Scientist: The target is human C11orf68, a UPF0696 protein: EDGFTAEHLAAEAMAADMDPWLVFDARTTPATELDAWLAKYPPSQVTRYGDPGSPNSEPVGWIAVYGQGYSPNSGDVQGLQAAWEALQTSGRPITPGTLRQLAITHHVLSGKWLMHLAPGFKLDHAWAGIARAVVEGQLQVAKVSPRAKEGGRQVICVYTDDFTDRLGVLEADSAIRAAGIKCLLTYKPDVYTYLGIYRANRWHLCPTLYESRFQLGGSARGSRVLDRANNVELT

The starting design is a 103-residue minibinder: GSRELRKEVRELILKAWLLVFKAVELAEKGDVSEAIQVLREAADLFQEAAKLAQKAGDPELAIRALEMAAWVLEYIARLLEKQGKPDEAKQAKERAEQIKEKE

Structure prediction before any mutation:
Amino acid sequence: EDGFTAEHLAAEAMAADMDPWLVFDARTTPATELDAWLAKYPPSQVTRYGDPGSPNSEPVGWIAVYGQGYSPNSGDVQGLQAAWEALQTSGRPITPGTLRQLAITHHVLSGKWLMHLAPGFKLDHAWAGIARAVVEGQLQVAKVSPRAKEGGRQVICVYTDDFTDRLGVLEADSAIRAAGIKCLLTYKPDVYTYLGIYRANRWHLCPTLYESRFQLGGSARGSRVLDRANNVELT
Amino acid sequence: GSRELRKEVRELILKAWLLVFKAVELAEKGDVSEAIQVLREAADLFQEAAKLAQKAGDPELAIRALEMAAWVLEYIARLLEKQGKPDEAKQAKERAEQIKEKE
């Protein structure tokens, strides 16, 4: 919500990226094994640091599911960061179009739908639905944070491979809703994460590109999606 | 024990990342000298985390923490070049290379 909270969550995510992940990889593991894996590692019970009594004995940074088509490619992040630094001193205006062009030029096109849920049945159920959608091919890649010691909401990230492909982003939203998820979703391109743009900034850049709100009845997609940059409803 | 050391390492790493994001915000606002000071603290925390990770029997995390410390020093070098301080930038780059050689 506020930029300070977003920066803390980003720092926690960066720290978690440095630890091992628990991964179900559909490229090498039969789909029939998914339900047993989900039962063994519910995100409400997998602990960040491997607490006694949890299913994991070692620290876990993320729990992830990779779809059949997953291809790990983050693009030219170093070139992106250097170009961003040069742009800031150039005197040229910095706009959302500027960030879009940088992302395209450096092939840093991934982005993610985010949802935040409290530990418990709703989180585990939502994750299971997302994981099944990934293995079945409706979604590409997803991850969920493990349970932290102090408790608090956990995050599910559902990735798309190209934030400039609006239809692909909206299709991912639809697949998430088809899995029965009714909470607020926000979409953030990874380019903003790599450049450290998380809260109100002097360029008025909005790291949340889209919001999706569940809509009961009337909507073909089951949600209303708002383009935050242009304040325009897309559905 | 070793489990508690591993948690302490992760706390240092979290603090280091929080400082990195604070420094990015400072640099965004034009407070580049302050950003550099905060980044030096972050680099020191990553190095401390690496030493403690090694002691805790987690050499993979120690290597990654050293890689982050080096990355922070390279970021410091880029900021120093923007300030017109190429000699200080060179020193930061040399320190980053020394860290990479130690991992």

Where does it sit?

Colleague: Its first helix lays I13, L14, W17, L18 and F21 along the target helix spanning H8 to M18, while its third helix reaches target M18 and E85. Everything I say about structure and binding comes from computational prediction, not measurement. Each candidate is compared with the parent, the best design so far.

Scientist: Take K7F, L14Y, E25H and L61W. K7 grazes target Y49, L14 rests on target A11 and E12, E25 pairs with target R199 near E7, and L61 touches target M18. If built, would this candidate outbind the parent?

Colleague: Probably not; it is predicted to fall far short. No reliable pose emerges, so contacts can't identify a culprit. Tyrosine may be too bulky at position 14, but four changes come together.

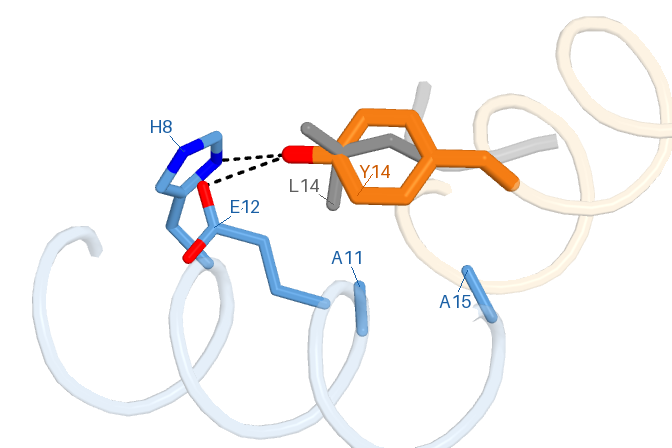
L14Y beside target H8, A11, E12 and A15, with the old side chain gray, the new one orange and target residues blue. Throughout, dashed lines are the polar contacts of just the one model drawn; the discussion ignores those that don't recur across predictions.

Scientist: Consider R3Y, K7R, E28D and K82R. R3 hydrogen-bonds to target G50's backbone, K7 grazes target Y49, E28 meets target R202 and W203, and K82 touches target T89. Do they compromise binding?

Colleague: No, a large improvement is predicted, and this becomes the parent. Y3 lies along target Y49 to P52 and hydrogen-bonds to D51 there. R7 settles against target Y49, D28 keeps the old contacts, and R82 reaches target E85 and A86. Broader packing may explain the gain, though no single change can claim it.

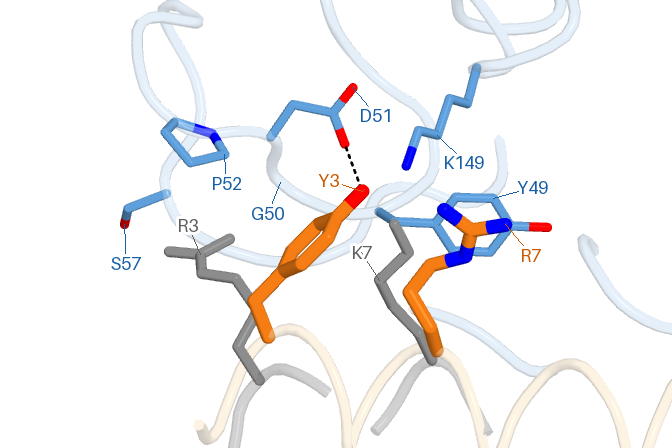
R3Y and K7R near target Y49, G50, D51, P52 and K149.

Scientist: Now Y3R, D28N, P59D and L61M. Y3 covers that target loop, D28 meets target R202 and W203, P59 has no lasting contact, and L61 touches target M18. Enhancing, reducing or neutral for affinity?

Colleague: Neutral, as modelled, so the parent stays. R3 gives up the loop packing, N28 adds hydrogen bonds to target W84, Q88 and L195's backbone, and M61 adds target D19. Gains and losses may cancel.

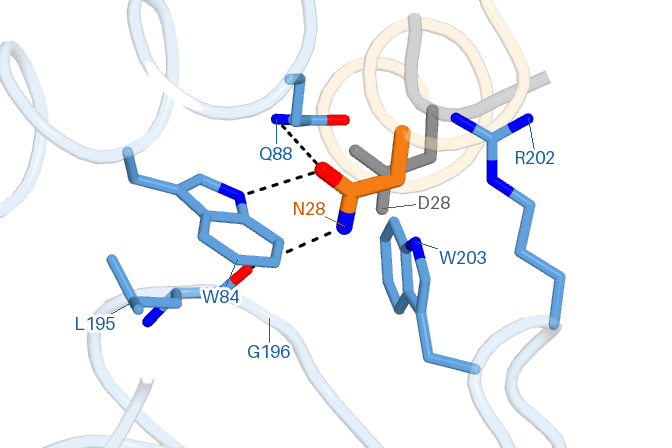
D28N among target W84, Q88, L195, R202 and W203.

Scientist: I'm thinking about R6K, A27S and P86E. R6 touches target P59 and hydrogen-bonds to target Y49's backbone; the others lack stable contacts. Worth it?

Colleague: Not for binding; no difference is expected. K6 forms a salt bridge with target E58, apparently trading one polar contact for another. S27 and E86 stay unengaged.

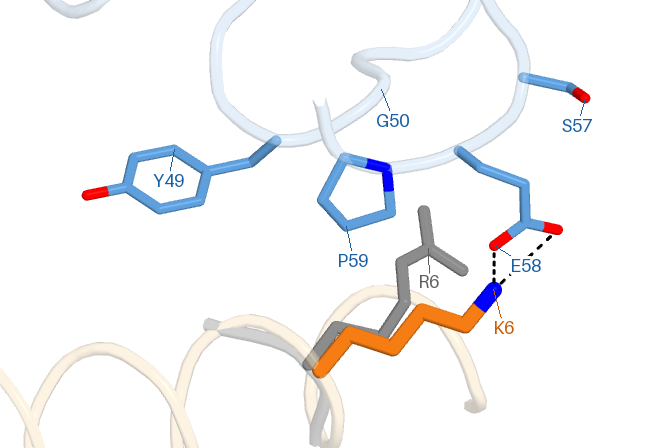
R6K near target Y49, E58 and P59.

Scientist: Rank Y3R, V24M and L61M together against the parent, where Y3 covers the target's Y49 loop, V24 brushes target L195 and L61 touches target M18.

Colleague: Their predicted binding looks equivalent. R3 forms a salt bridge with target D51, M24 only skims target Y194 and G196, and M61 adds target D19. These contacts may offset the lost aromatic packing.

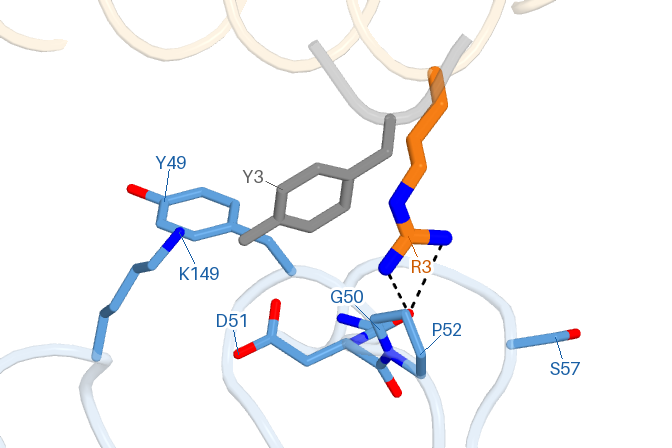
Y3R beside target Y49, G50, D51 and P52.

Scientist: R7 leans on target Y49 but sits near the similarly positive target K149. Does R7V strengthen the hold?

Colleague: No, computed binding stays roughly level. V7 touches both residues without the repulsion, but D28's contacts and R78's salt bridge to target E85 disappear. Arginine itself seems dispensable here, though the parent keeps it.

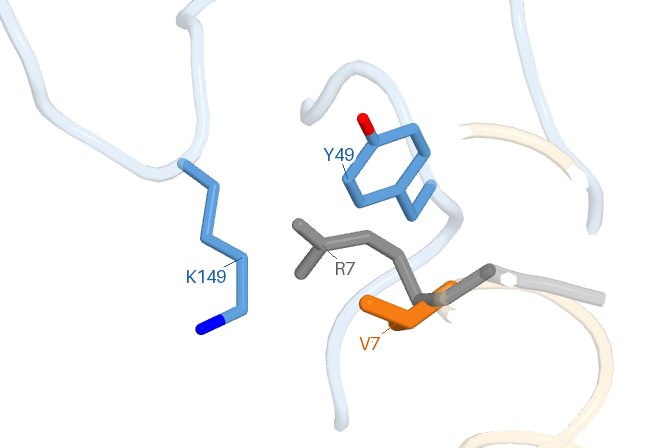
R7V with target Y49 and K149.

Scientist: Suppose L61M, W71M and Y75W were built in. L61 touches target M18, while W71 and Y75 just brush target Q81 and E85, respectively. Would that beat the parent?

Colleague: Probably not; they're predicted to be even. M61 adds target D19 and W75 hydrogen-bonds to target E85, but M71 has no lasting contact, perhaps offsetting those additions.

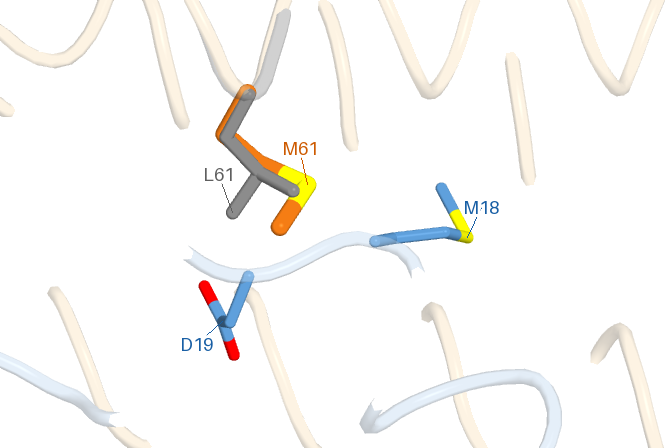
L61M beside target M18 and D19.

Scientist: What about just L61M and Y75W, starting from the same contacts with target M18 and E85? Does that compromise binding?

Colleague: No, it's a slight predicted improvement, and both carry forward. Flexible M61 spans target M18 and D19, while W75 both rests against and hydrogen-bonds to target E85. Only position 71 differs from the previous candidate, so keeping W71 seems mildly helpful.

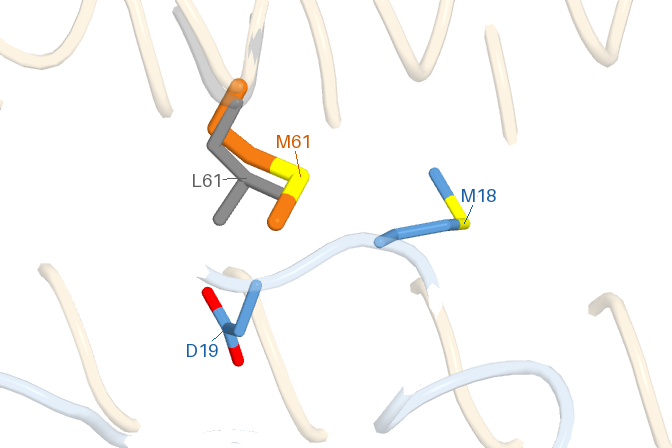
L61M with target M18 and D19.

Scientist: Categorise A27M, D28N and P59R. A27 and P59 lack stable contacts; D28 now hydrogen-bonds to target Q88 besides meeting target R202 and W203.

Colleague: Affinity-neutral, by prediction. M27 only skims the target, R59 stays unengaged, and N28 keeps just target R202 and W203. There seems to be little new interface.

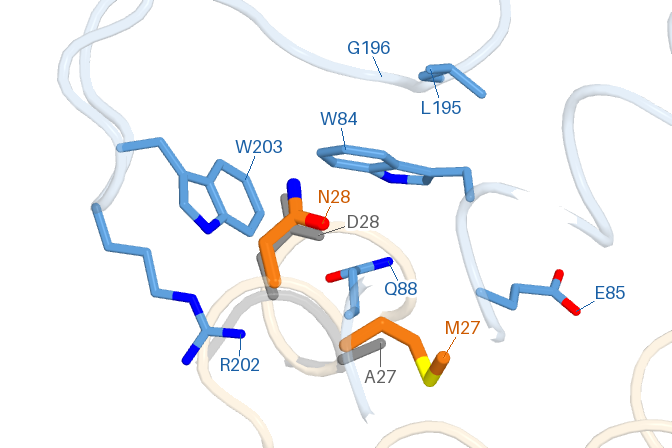
D28N and A27M near target E85, Q88, R202 and W203.

Scientist: How about D28N with K85N? D28 has those same contacts, and K85, in a binder loop, has no steady partner. Worthwhile?

Colleague: Not for binding; it's expected to stay level. N28 adds hydrogen bonds to target W84 and L195's backbone, but the salt bridges from R6 to target E58 and R82 to target E85 vanish, possibly balancing that.

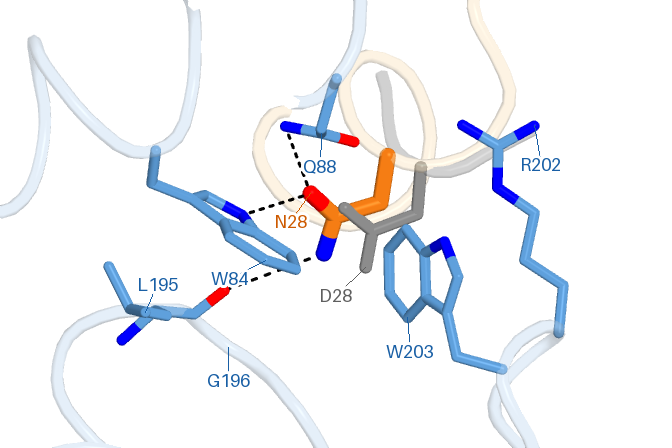
D28N beside target W84, Q88, L195 and W203.

Scientist: Take Y3I with W17N. Y3 contacts target Y49, G50 and D51; W17 spreads over target A11, M14, A15 and M18. Which binds more strongly, candidate or parent?

Colleague: The parent, by a wide predicted margin. The pose shifts, I3 loses the loop, and N17 retains only target A15. A small polar residue probably can't replace tryptophan on this hydrophobic patch, although Y3I may contribute.

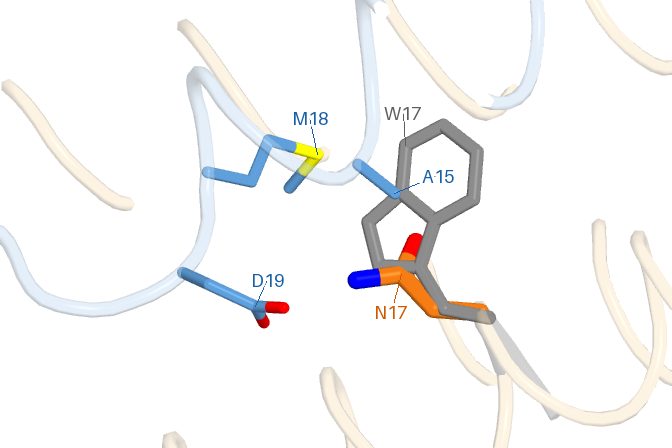
W17N near target A15, M18 and D19, with the old binder overlaid on the new pose.

Scientist: V24 lightly touches target L195 and G196. Does V24M alone strengthen the hold?

Colleague: No, modelled binding is about the same. M24 rests against target L195, but L18 loses target H8 and F21 trades target Y198 for G196. The packing seems merely redistributed.

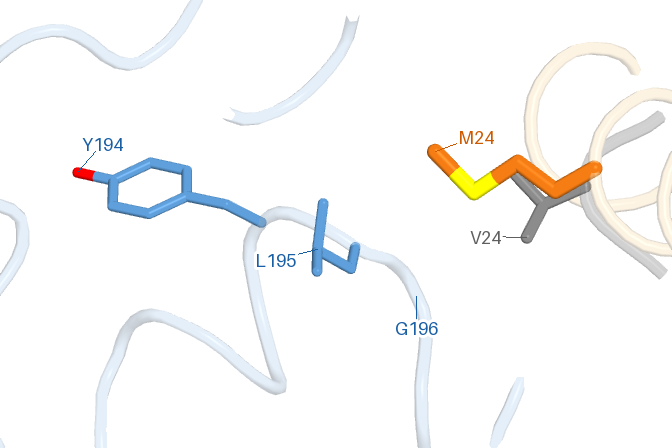
V24M beside target Y194, L195 and G196.

Scientist: Combine V24M with D28N, where V24 brushes target L195 and G196, and D28 meets target Q88, R202 and W203. Would that outbind the parent?

Colleague: Most likely, yes; a gain is predicted, and both carry forward. M24 lies against target Y194 and G196. N28 hydrogen-bonds to target W84, Q88 and the backbones of L195 and G196, keeping its other contacts. Unlike aspartate, asparagine's side chain can donate hydrogen bonds as well as accept them. V24M alone is neutral, as is D28N with other partners, so the two appear to cooperate.

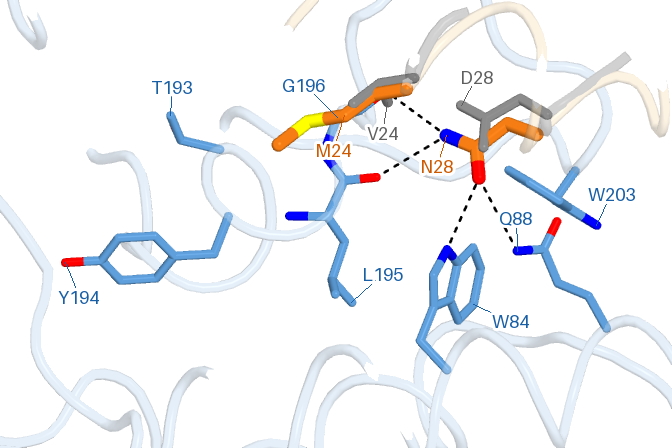
D28N and V24M among target W84, Q88, Y194, L195 and G196.

Scientist: L14 sits against target A11 and E12. Does L14F compromise binding?

Colleague: Yes, severely in the prediction, so leucine stays. F14 adds target H8, but R7 loses target Y49 and R10 loses its salt bridge to target D19. The ring may wedge the helices apart, which would also fit the candidate containing L14Y.

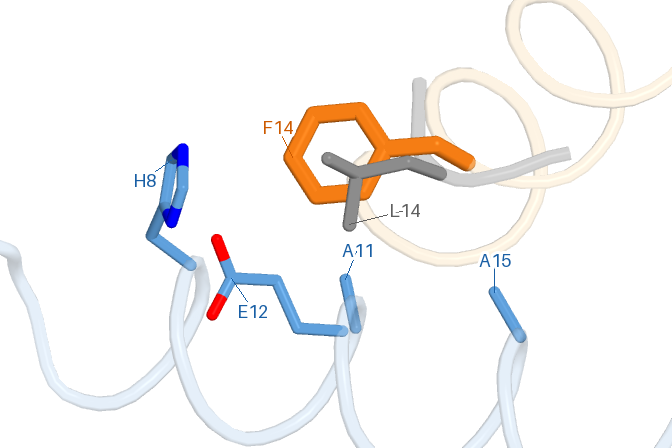
L14F beside target H8, A11, E12 and A15.

Scientist: Which design comes out best overall?

Colleague: The one carrying R3Y, K7R, V24M, E28N, L61M, Y75W and K82R. Its interface is confidently modelled, and it is predicted to bind far better than the start: GSYELRREVRELILKAWLLVFKAMELANKGDVSEAIQVLREAADLFQEAAKLAQKAGDPEMAIRALEMAAWVLEWIARLLERQGKPDEAKQAKERAEQIKEKE

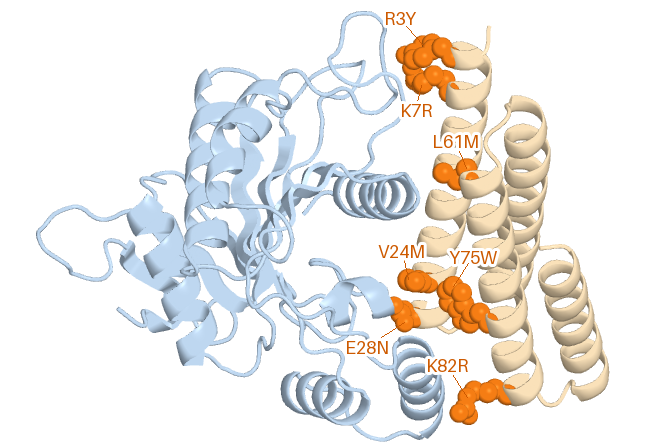
The final complex, with the target pale blue, the binder pale orange and side chains that differ from the start as orange spheres.

Scientist: So what does this target want?

Colleague: The predictions favor a hydrophobic stripe of I13, L14, W17, L18 and F21, with R10 pairing with target D19. They favor methionine at 24 together with an amide at 28, combining packing with hydrogen bonds, and more modestly M61 with W75 near target M18 and E85. Y3, R7 and R82 arrive in one favorable group, though positions 3 and 7 appear to tolerate alternatives. Changes at binder positions 27, 59, 85 and 86 show no benefit in the combinations tried. The predictions argue against an aromatic ring at 14 and, less directly, a small polar residue at 17.